Engineer: The target is a tetratricopeptide repeat protein from Bacillota.

Target sequence: MRFYFFASFIVFCIWLGYEIHKHRNMEAKDYEAFWDREHAANSTRRKSLDGLNYITIPVETFPFGLVPQNEQIAEYEQTIRDLAKEPVVNLTGFSNTDLKLEYGAPNIDLLSLYDQRYTTLVCTLQSWAALLYKEGQPQAARVLLEFAIDTHTDIYASYELLVRIYKEYSAEDQIAGLLPVAQQLHSLSRTRILTFLEAACPKPISDTDTGAGSQ

Starting minibinder: FKRKAWRQIRVLVMDLEDMAEENKEEDPEFSAKINYAIKKLKEIAEEVKKVKGDEGEKKIKKKLIPVLMFVLYLLIQKNKELAKELKQMIIELF

Structure prediction before any mutation:
């Protein structure tokens, strides 16, 4: 029993090493074009950052202070308040080369900081929402999760928890609205999130027969 | 490396924390092993935030790959889809 499990793991590790090597070799076929593009990106001058999709954290609508005895919730609340004072941008799916070409090489460290704040934002929103749910505040958790998904979060647990809340409050018809957001994700979690949402979503009624009666 | 690894580690930790909680009572040994990996990943994530230069990135990669392989070993029988994502994460980072 342990021998088969151990041997199976060793074979898997060898296969994984092969996949890493194969992936790197396939990228090498575009080596000249990649380095030409990287050189152009590194030479790109500073450009304006006014066109970024800055995230506005709606602190006025967030459920602060509902569980004041919970020190961990208080920490998450403070983190969100601090992030609300700072520029936050979701740059998931953009390489540093892309960002240099679009916004200039001198801006890359600042853009990286804005993107790091986004990661902190969505992780904090999930952690806060999970604790609110455990503390008997599912509608408060829903507010946080709906915002996080509007920012295109790639945290699977956020979609799972929001769907659970929708089912508990007879709002299963809202699950379908999450599909377009998940379809646009640029994350390794995209497929797992889509598969979960598709399985959880009630099958839509064909609108070819019903559209005339309710307009 | 730095921006991509930071995000992917933080997202993986969130997924692992969820799994550790779900298995807390049903498989406490698995949950304990996952929590150990989470601790190591959080430590590495703090190093990634501070990393400078290619040599620093190489040092982090040497620390990271054993932890990711350990997590992959734990996930093979527990969550096939997350294991598949972790395999792709390893390919993309290395």
């Amino acid at each position: 029993m342990r021998f088969y499990f151990f041997a199976s793991f060793i074979v898997f590790c060898i296969w994984l090493g092969y996949e890493i090597h194969k992936h790197r070799n396939m990228e090498a076929k575009d080596y000249e074009a990649f380095w030409d593009r990287e050189h152009a990106a590194n030479s790109t001058r500073r450009k304006s950052l006014d066109g970024l999709n800055y995230i506005t954290i709606p602190v006025e609508t967030f459920p602060f202070g509902l569980v004041p005895q919970n020190e961990q919730i208080a920490e998450y609340e403070q983190t969100i308040r601090d992030l609300a004072k700072e520029p936050v941008v979701n740059l998931t799916g953009f390489s540093n080369t892309d960002l240099k070409l679009e916004y200039g090489a001198p801006n890359i460290d600042l853009l990286s900081l804005y993107d790091q704040r986004y990661t902190t934002l969505v992780c904090t929103l999930q952690s806060w929402a999970a604790l609110l749910y455990k503390e008997g505040q599912p509608q408060a958790a829903r507010v946080l999760l709906e915002f996080a998904i509007d920012t295109h979060t790639d945290i699977y647990a956020s979609y799972e928890l929001l769907v659970r809340i929708y089912k508990e409050y007879s709002a299963e018809d809202q699950i379908a609205g999450l599909l377009p957001v998940a379809q646009q994700l640029h994350s390794l979690s995209r497929t797992r999130i889509l598969t979960f949402l598709e399985a959880a979503c009630p099958k839509p009624i064909s609108d070819t027969d019903t559209g005339a009666g309710s307009q | 490396f730095k921006r991509k690894a930071w995000r992917q580690i933080r997202v993986l930790v969130m997924d692992l924390e969820d799994m550790a909680e779900e298995n807390k009572e049903e498989d406490p040994e698995f949950s304990a092993k996952i929590n150990y990996a989470i601790k190591k990943l959080k430590e590495i994530a703090e190093e990634v935030k501070k990393v400078k230069g290619d040599e620093g990135e190489k040092k982090i990669k040497k620390k990271l790959i054993p932890v990711l392989m350990f997590v992959l070993y734990l996930l093979i029988q527990k969550n096939k889809e997350l294991a598949k994502e972790l395999k792709q994460m390893i390919i993309e980072l290395f």

Analyst: All structures and outcomes here are computed, from scoring predicted interfaces, and none is measured.

Engineer: The first step is Y73M, in the binder's third helix, where the tyrosine lies against the target's F5 and F9. What happens?

Analyst: It scores level with the starting design, which remains the current lead. Methionine reaches the same phenylalanines, so a greasy side chain seems sufficient here, with or without a ring.

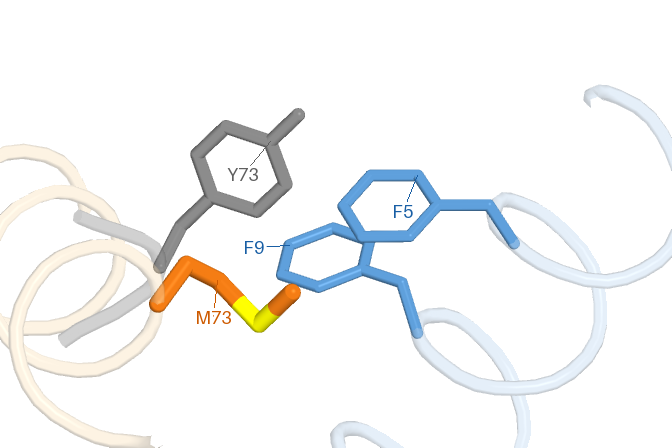
Y73M beside the target's F5 and F9, with the old side chain gray, the new one orange and target residues blue. Only one of the repeated predictions is pictured each time, with dashes for its possible hydrogen bonds; a bond that most other predictions lack is treated as absent in the text.

Engineer: What about R7Q with L82D? R7, in the first helix, hydrogen-bonds to the target's T92 and T119 and rests against Y118. L82, in the fourth, only grazes the target's R192.

Analyst: The pair comes out far behind in the prediction and is dropped. The complex cannot be modelled with confidence, so there are no new contacts to interpret. Losing arginine's reach and charge could be responsible, as could putting an acid in place of leucine.

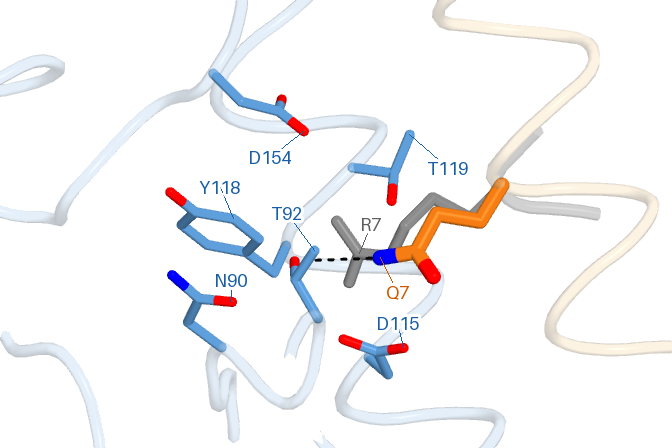
R7Q with the target's T92, D115, Y118 and T119.

Engineer: And R3F? This first-helix arginine forms a salt bridge with the target's D115, touches S112, and hydrogen-bonds to N96 and the backbone of L91 and F94.

Analyst: The score is essentially unchanged, and R3 stays. Phenylalanine gives up the polar bonds but settles against the target's N96, L99 and S112, and that packing may compensate.

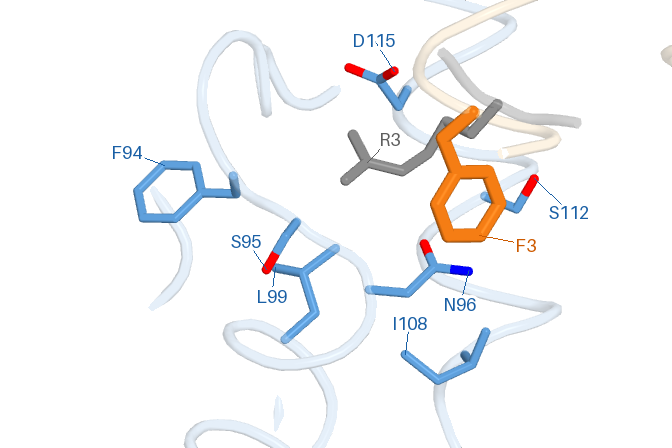
R3F among the target's N96, L99, S112 and D115.

Engineer: Next come E22K and E81L. E22, in the first helix, sits near the target's similarly charged E160. E81, in the fourth, leans on the target's R192.

Analyst: This design is superior by the score and becomes the current lead. K22 forms a salt bridge with E160, turning a likely repulsion into an attraction. L81 touches both R192 and the target's T195, and leucine suits the hydrocarbon parts of those side chains. Either edit or both could supply the gain.

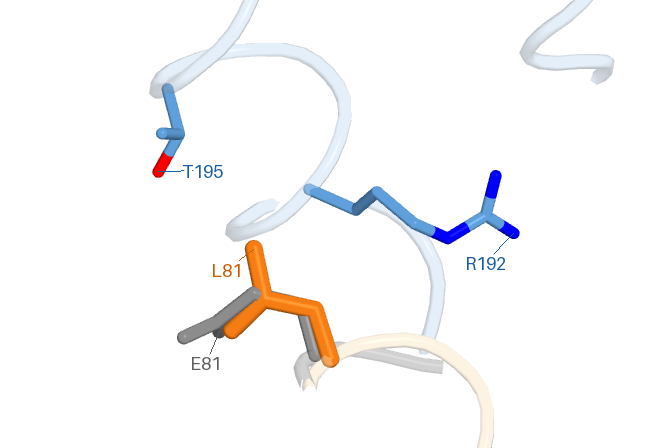
E81L beside the target's R192 and T195.

Engineer: How do W6Y, R10M and L82F fare together? In the first helix, W6 contacts the target's Q116 and T119, and R10 contacts T119 and C123. L82 now rests on the target's R192.

Analyst: They score above the current lead, and all three carry forward. Each keeps its partners, while the binder's V11 gains contact with the target's D154 and I155. Methionine may suit an uncharged patch better than arginine, and phenylalanine offers R192 a broad face, but no edit can be credited individually.

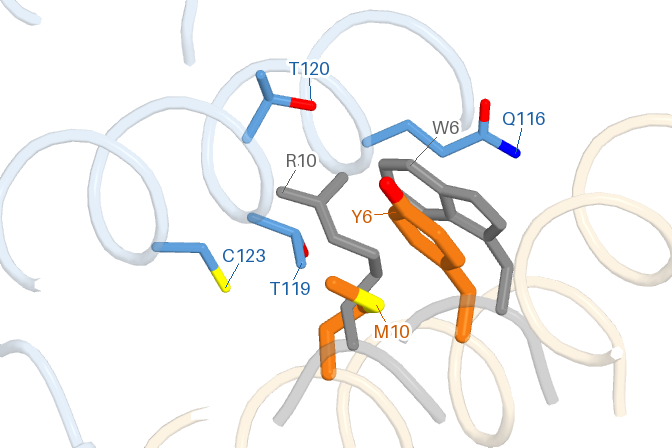
W6Y and R10M with the target's Q116, T119, T120 and C123.

Engineer: Then V11I and Q88Y? V11 has those first-helix contacts with D154 and I155, and Q88, in the fourth helix, touches the target's L188.

Analyst: The result is inferior by the score, so neither is kept. Both larger residues meet the same partners as before, and the binder's M89 loses touch with L188. The extra bulk may disturb an already close fit at one site or both.

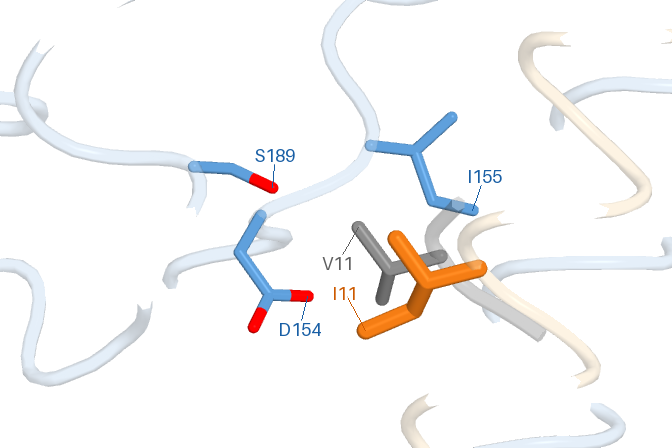
V11I near the target's D154, I155 and S189.

Engineer: Suppose R7Q is paired with E85R. In the current lead, R7 contacts the target's T92, Y118 and T119 and bridges to D154. E85, in the fourth helix, lies on the target's L188 and S189 and bridges to R192.

Analyst: That scores far below the current lead and is discarded. Q7 retains only T92. R85 touches L188 and hydrogen-bonds to S189, but brings a positive charge toward R192. Both salt bridges vanish, a plausible cause, though the blame cannot be divided.

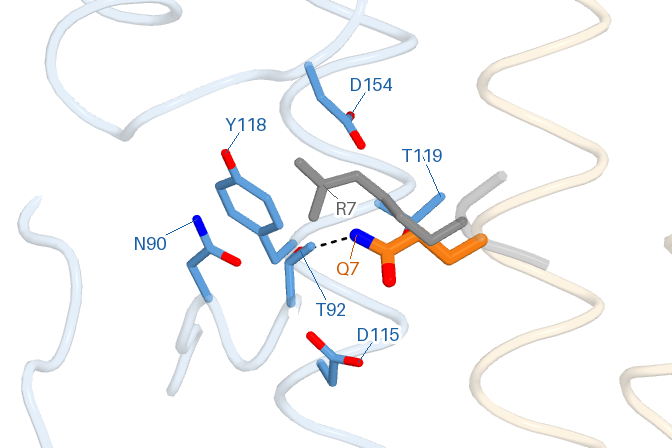
R7Q with the target's T92, Y118, T119 and D154.

Engineer: What does E21L do? This first-helix glutamate makes a salt bridge with the target's K134.

Analyst: The prediction puts it about even with the current lead, and E21 remains. Leucine finds no lasting partner, so that bridge probably contributes little.

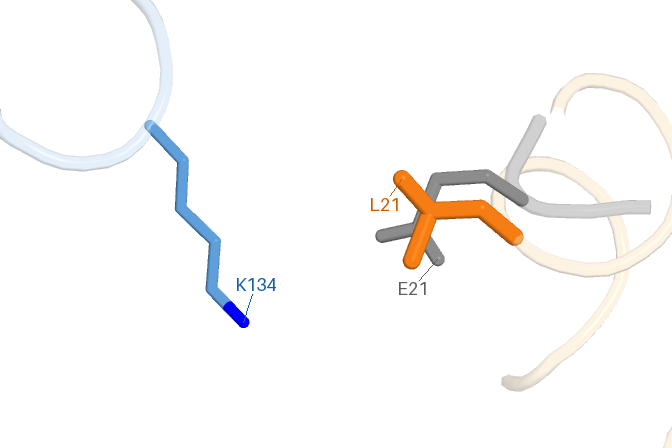
E21L near the target's K134.

Engineer: And M69F, in the third helix, where methionine rests on the target's F12?

Analyst: It comes out behind in the prediction, and M69 is retained. Phenylalanine touches the target's F5, S8, F9 and F12, and neighbouring binder residues gain contacts too. The contacts don't explain the loss, but they show that touching more of the target need not help.

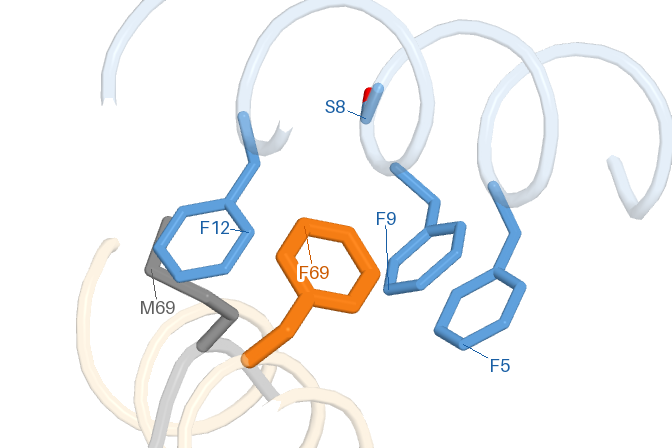
M69F among the target's F5, S8, F9 and F12.

Engineer: How about F82M, replacing the fourth-helix ring that lies against the target's R192?

Analyst: By the score it is inferior, so F82 stays. Methionine still reaches R192, but the binder's L81 loses the target's T195. A flat aromatic ring can pair favorably with arginine's charged group, and may also hold this part of the helix in position.

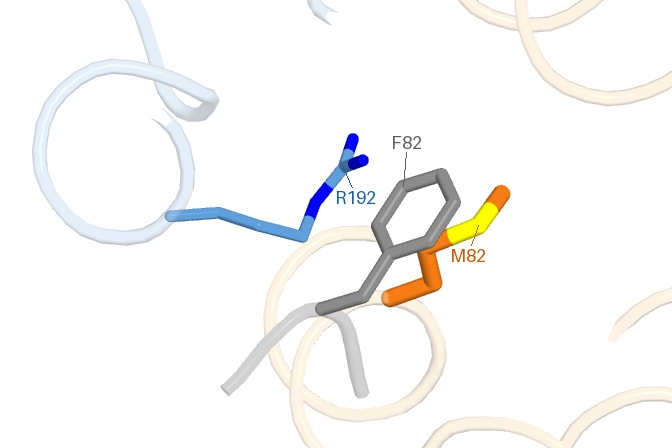
F82M beside the target's R192.

Engineer: Now K49H with E85Q. K49, in the second helix, just brushes the target's Q116, while E85 has its bridge to R192 and its contacts with L188 and S189.

Analyst: The pair scores below the current lead and is set aside. H49 hydrogen-bonds to Q116, and Q85 to S189 and R192. Neutral glutamine cannot form the salt bridge, which may outweigh these bonds, although histidine could also be at fault.

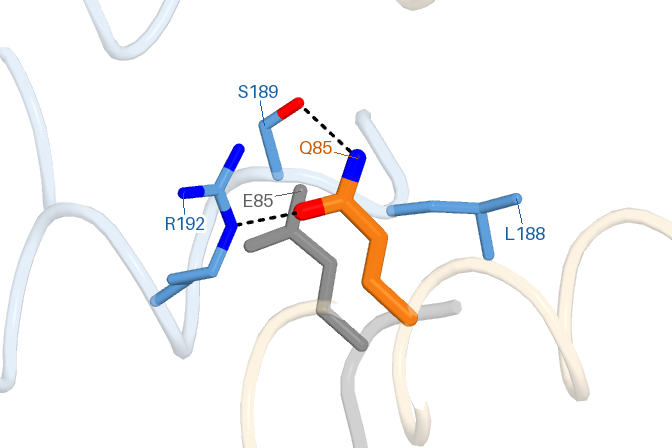
E85Q with the target's L188, S189 and R192.

Engineer: What of M10I, E21D and E85I? M10 lies on the target's T119 and C123, E21 pairs with K134, and E85 pairs with R192 beside L188 and S189.

Analyst: In the prediction this design falls far behind, and nothing carries forward. I10 keeps only T119, the shorter D21 loses K134, and I85 touches L188 and R192 without a charge. The binder's V11 and D15 also lose contacts. Since E21L removed the K134 bridge at little cost, positions 10 and 85 are the likelier culprits.

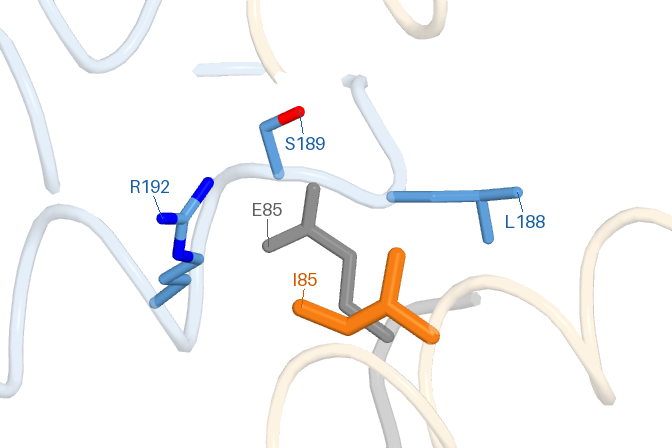
E85I with the target's L188, S189 and R192.

Engineer: And Y6Q with Q88V? The binder's Y6 covers the target's Q116 and T119, and its Q88 meets L188.

Analyst: Together they are inferior by the score, leaving the current lead in place. Q6 hardly reaches its partners, while V88 still touches L188. Losing the ring's surface is a reasonable explanation, but both designs that alter Q88 come out behind, so valine may contribute.

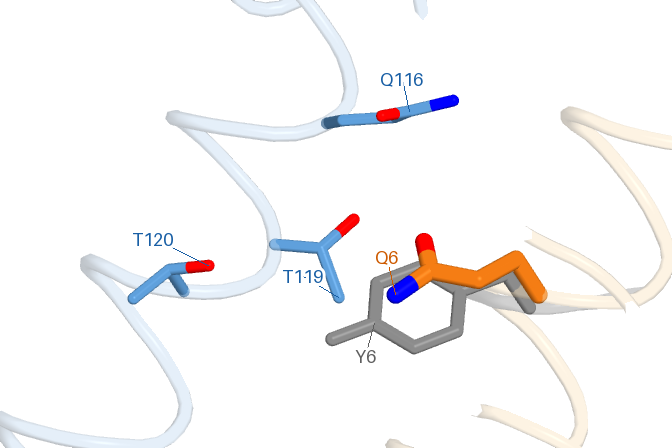
Y6Q near the target's Q116, T119 and T120.

Engineer: Take K22S with M89E. K22 bridges to the target's E160, though it is also near the positive R164. M89, in the fourth helix, rests on the target's L188.

Analyst: This combination scores far below the current lead and is rejected. Serine makes no stable contact, and E89 presses a charged side chain against leucine. Both the lost bridge and the mismatch with a greasy surface could be costly.

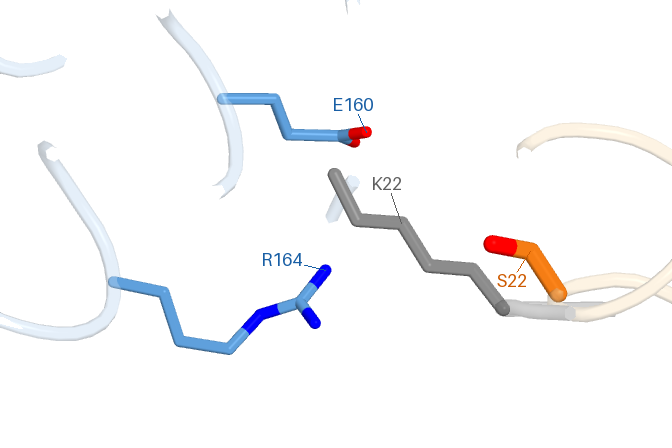
K22S near the target's E160 and R164.

Engineer: What about F94Q, at the binder's tail? In the current lead, that phenylalanine has no consistent contact with the target.

Analyst: It comes out ahead in the prediction, making this the current lead. Glutamine only skims the target's I20, so the contacts don't account for the gain. A polar residue may simply suit an exposed chain end.

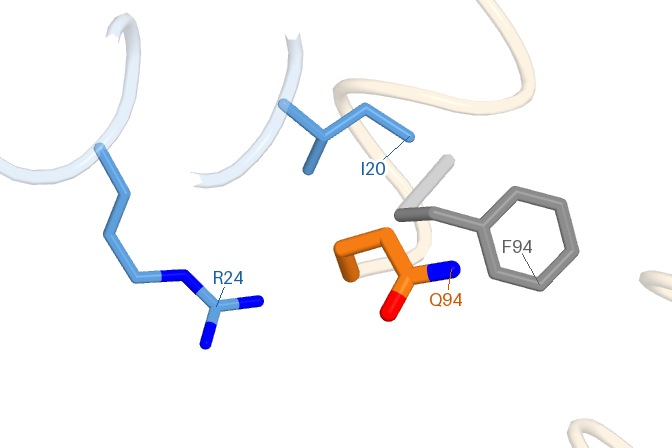
F94Q near the target's I20 and R24.

Engineer: And M14Q? This first-helix methionine sits against the target's C123, Q126 and I155.

Analyst: It roughly ties with the current lead, which keeps M14. Glutamine holds on to C123 and I155, loses Q126 and hydrogen-bonds to the target's S127. At this partly polar site, the new bond may offset the lost packing.

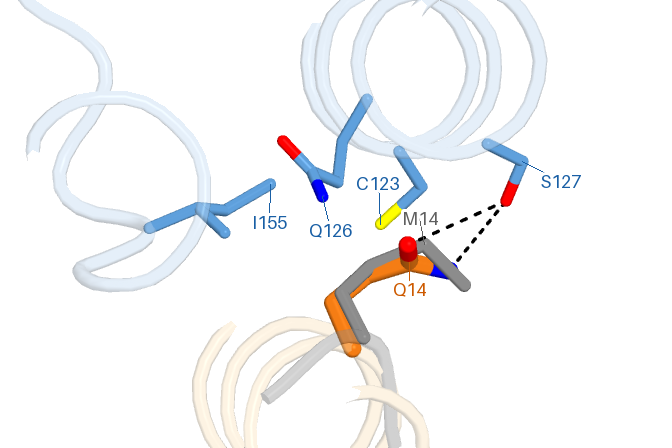
M14Q among the target's C123, Q126, S127 and I155.

Engineer: What if M14Q, at that same site, comes with I38V in the second helix and G56Q in the third? Neither I38 nor G56 has a regular partner on the target.

Analyst: Again the score barely moves, and the edits are not adopted. Q14 makes the same exchange as before, while V38 and Q56 remain without steady contacts, which probably explains their lack of effect.

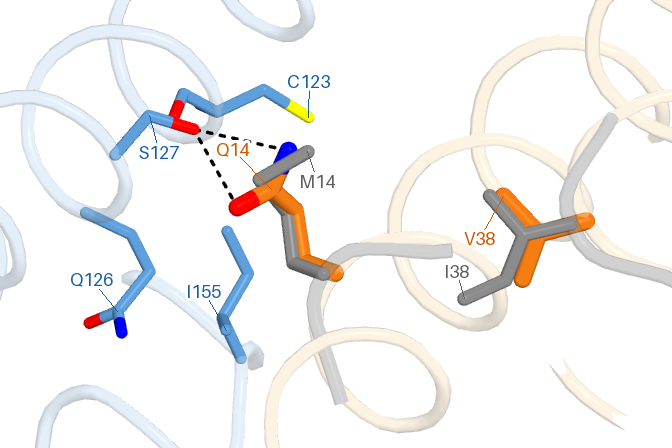
M14Q and I38V, with the target's C123, Q126, S127 and I155.

Engineer: Which design is best overall?

Analyst: The one carrying W6Y, R10M, E22K, E81L, L82F and F94Q. It scores far above the start and its interface is predicted with confidence, though whether it really binds is unknown.

Its sequence: FKRKAYRQIMVLVMDLEDMAEKNKEEDPEFSAKINYAIKKLKEIAEEVKKVKGDEGEKKIKKKLIPVLMFVLYLLIQKNKLFAKELKQMIIELQ

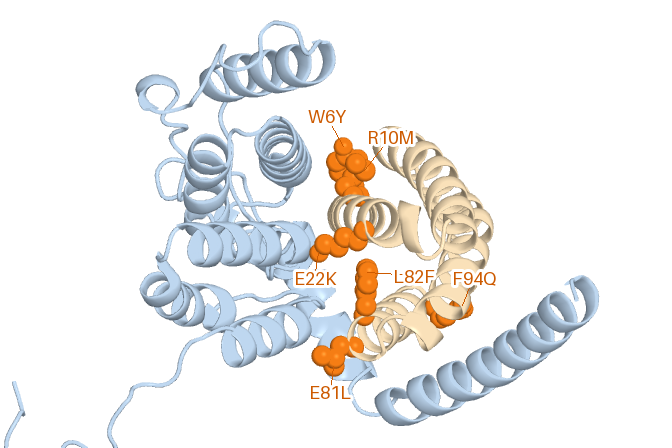
The whole final complex, with the target pale blue, the binder pale orange and side chains that differ from the start as orange spheres.

Engineer: So what does this target want from a binder?

Analyst: The predictions favor an interface carried mainly by the binder's first and fourth helices. In the first, they favor arginine at 7, reaching the target's T92, T119 and nearby aspartates, and lysine at 22, facing E160. Between these lie an aromatic at 6, methionine at 10 and a compact valine at 11. In the fourth, they favor leucine at 81, an aromatic at 82 and glutamate at 85 around the target's R192, with glutamine at 88 and methionine at 89 against L188. Most of these preferences are inferred from combined edits.

Single edits support phenylalanine over methionine at binder position 82, methionine over phenylalanine at 69, and glutamine over phenylalanine at 94. Positions 3, 14, 21 and 73 tolerate the replacements tried. The predictions argue against removing the charges at 7, 22 and 85, placing an acid at 82 or 89, and adding bulk that merely touches more of the target.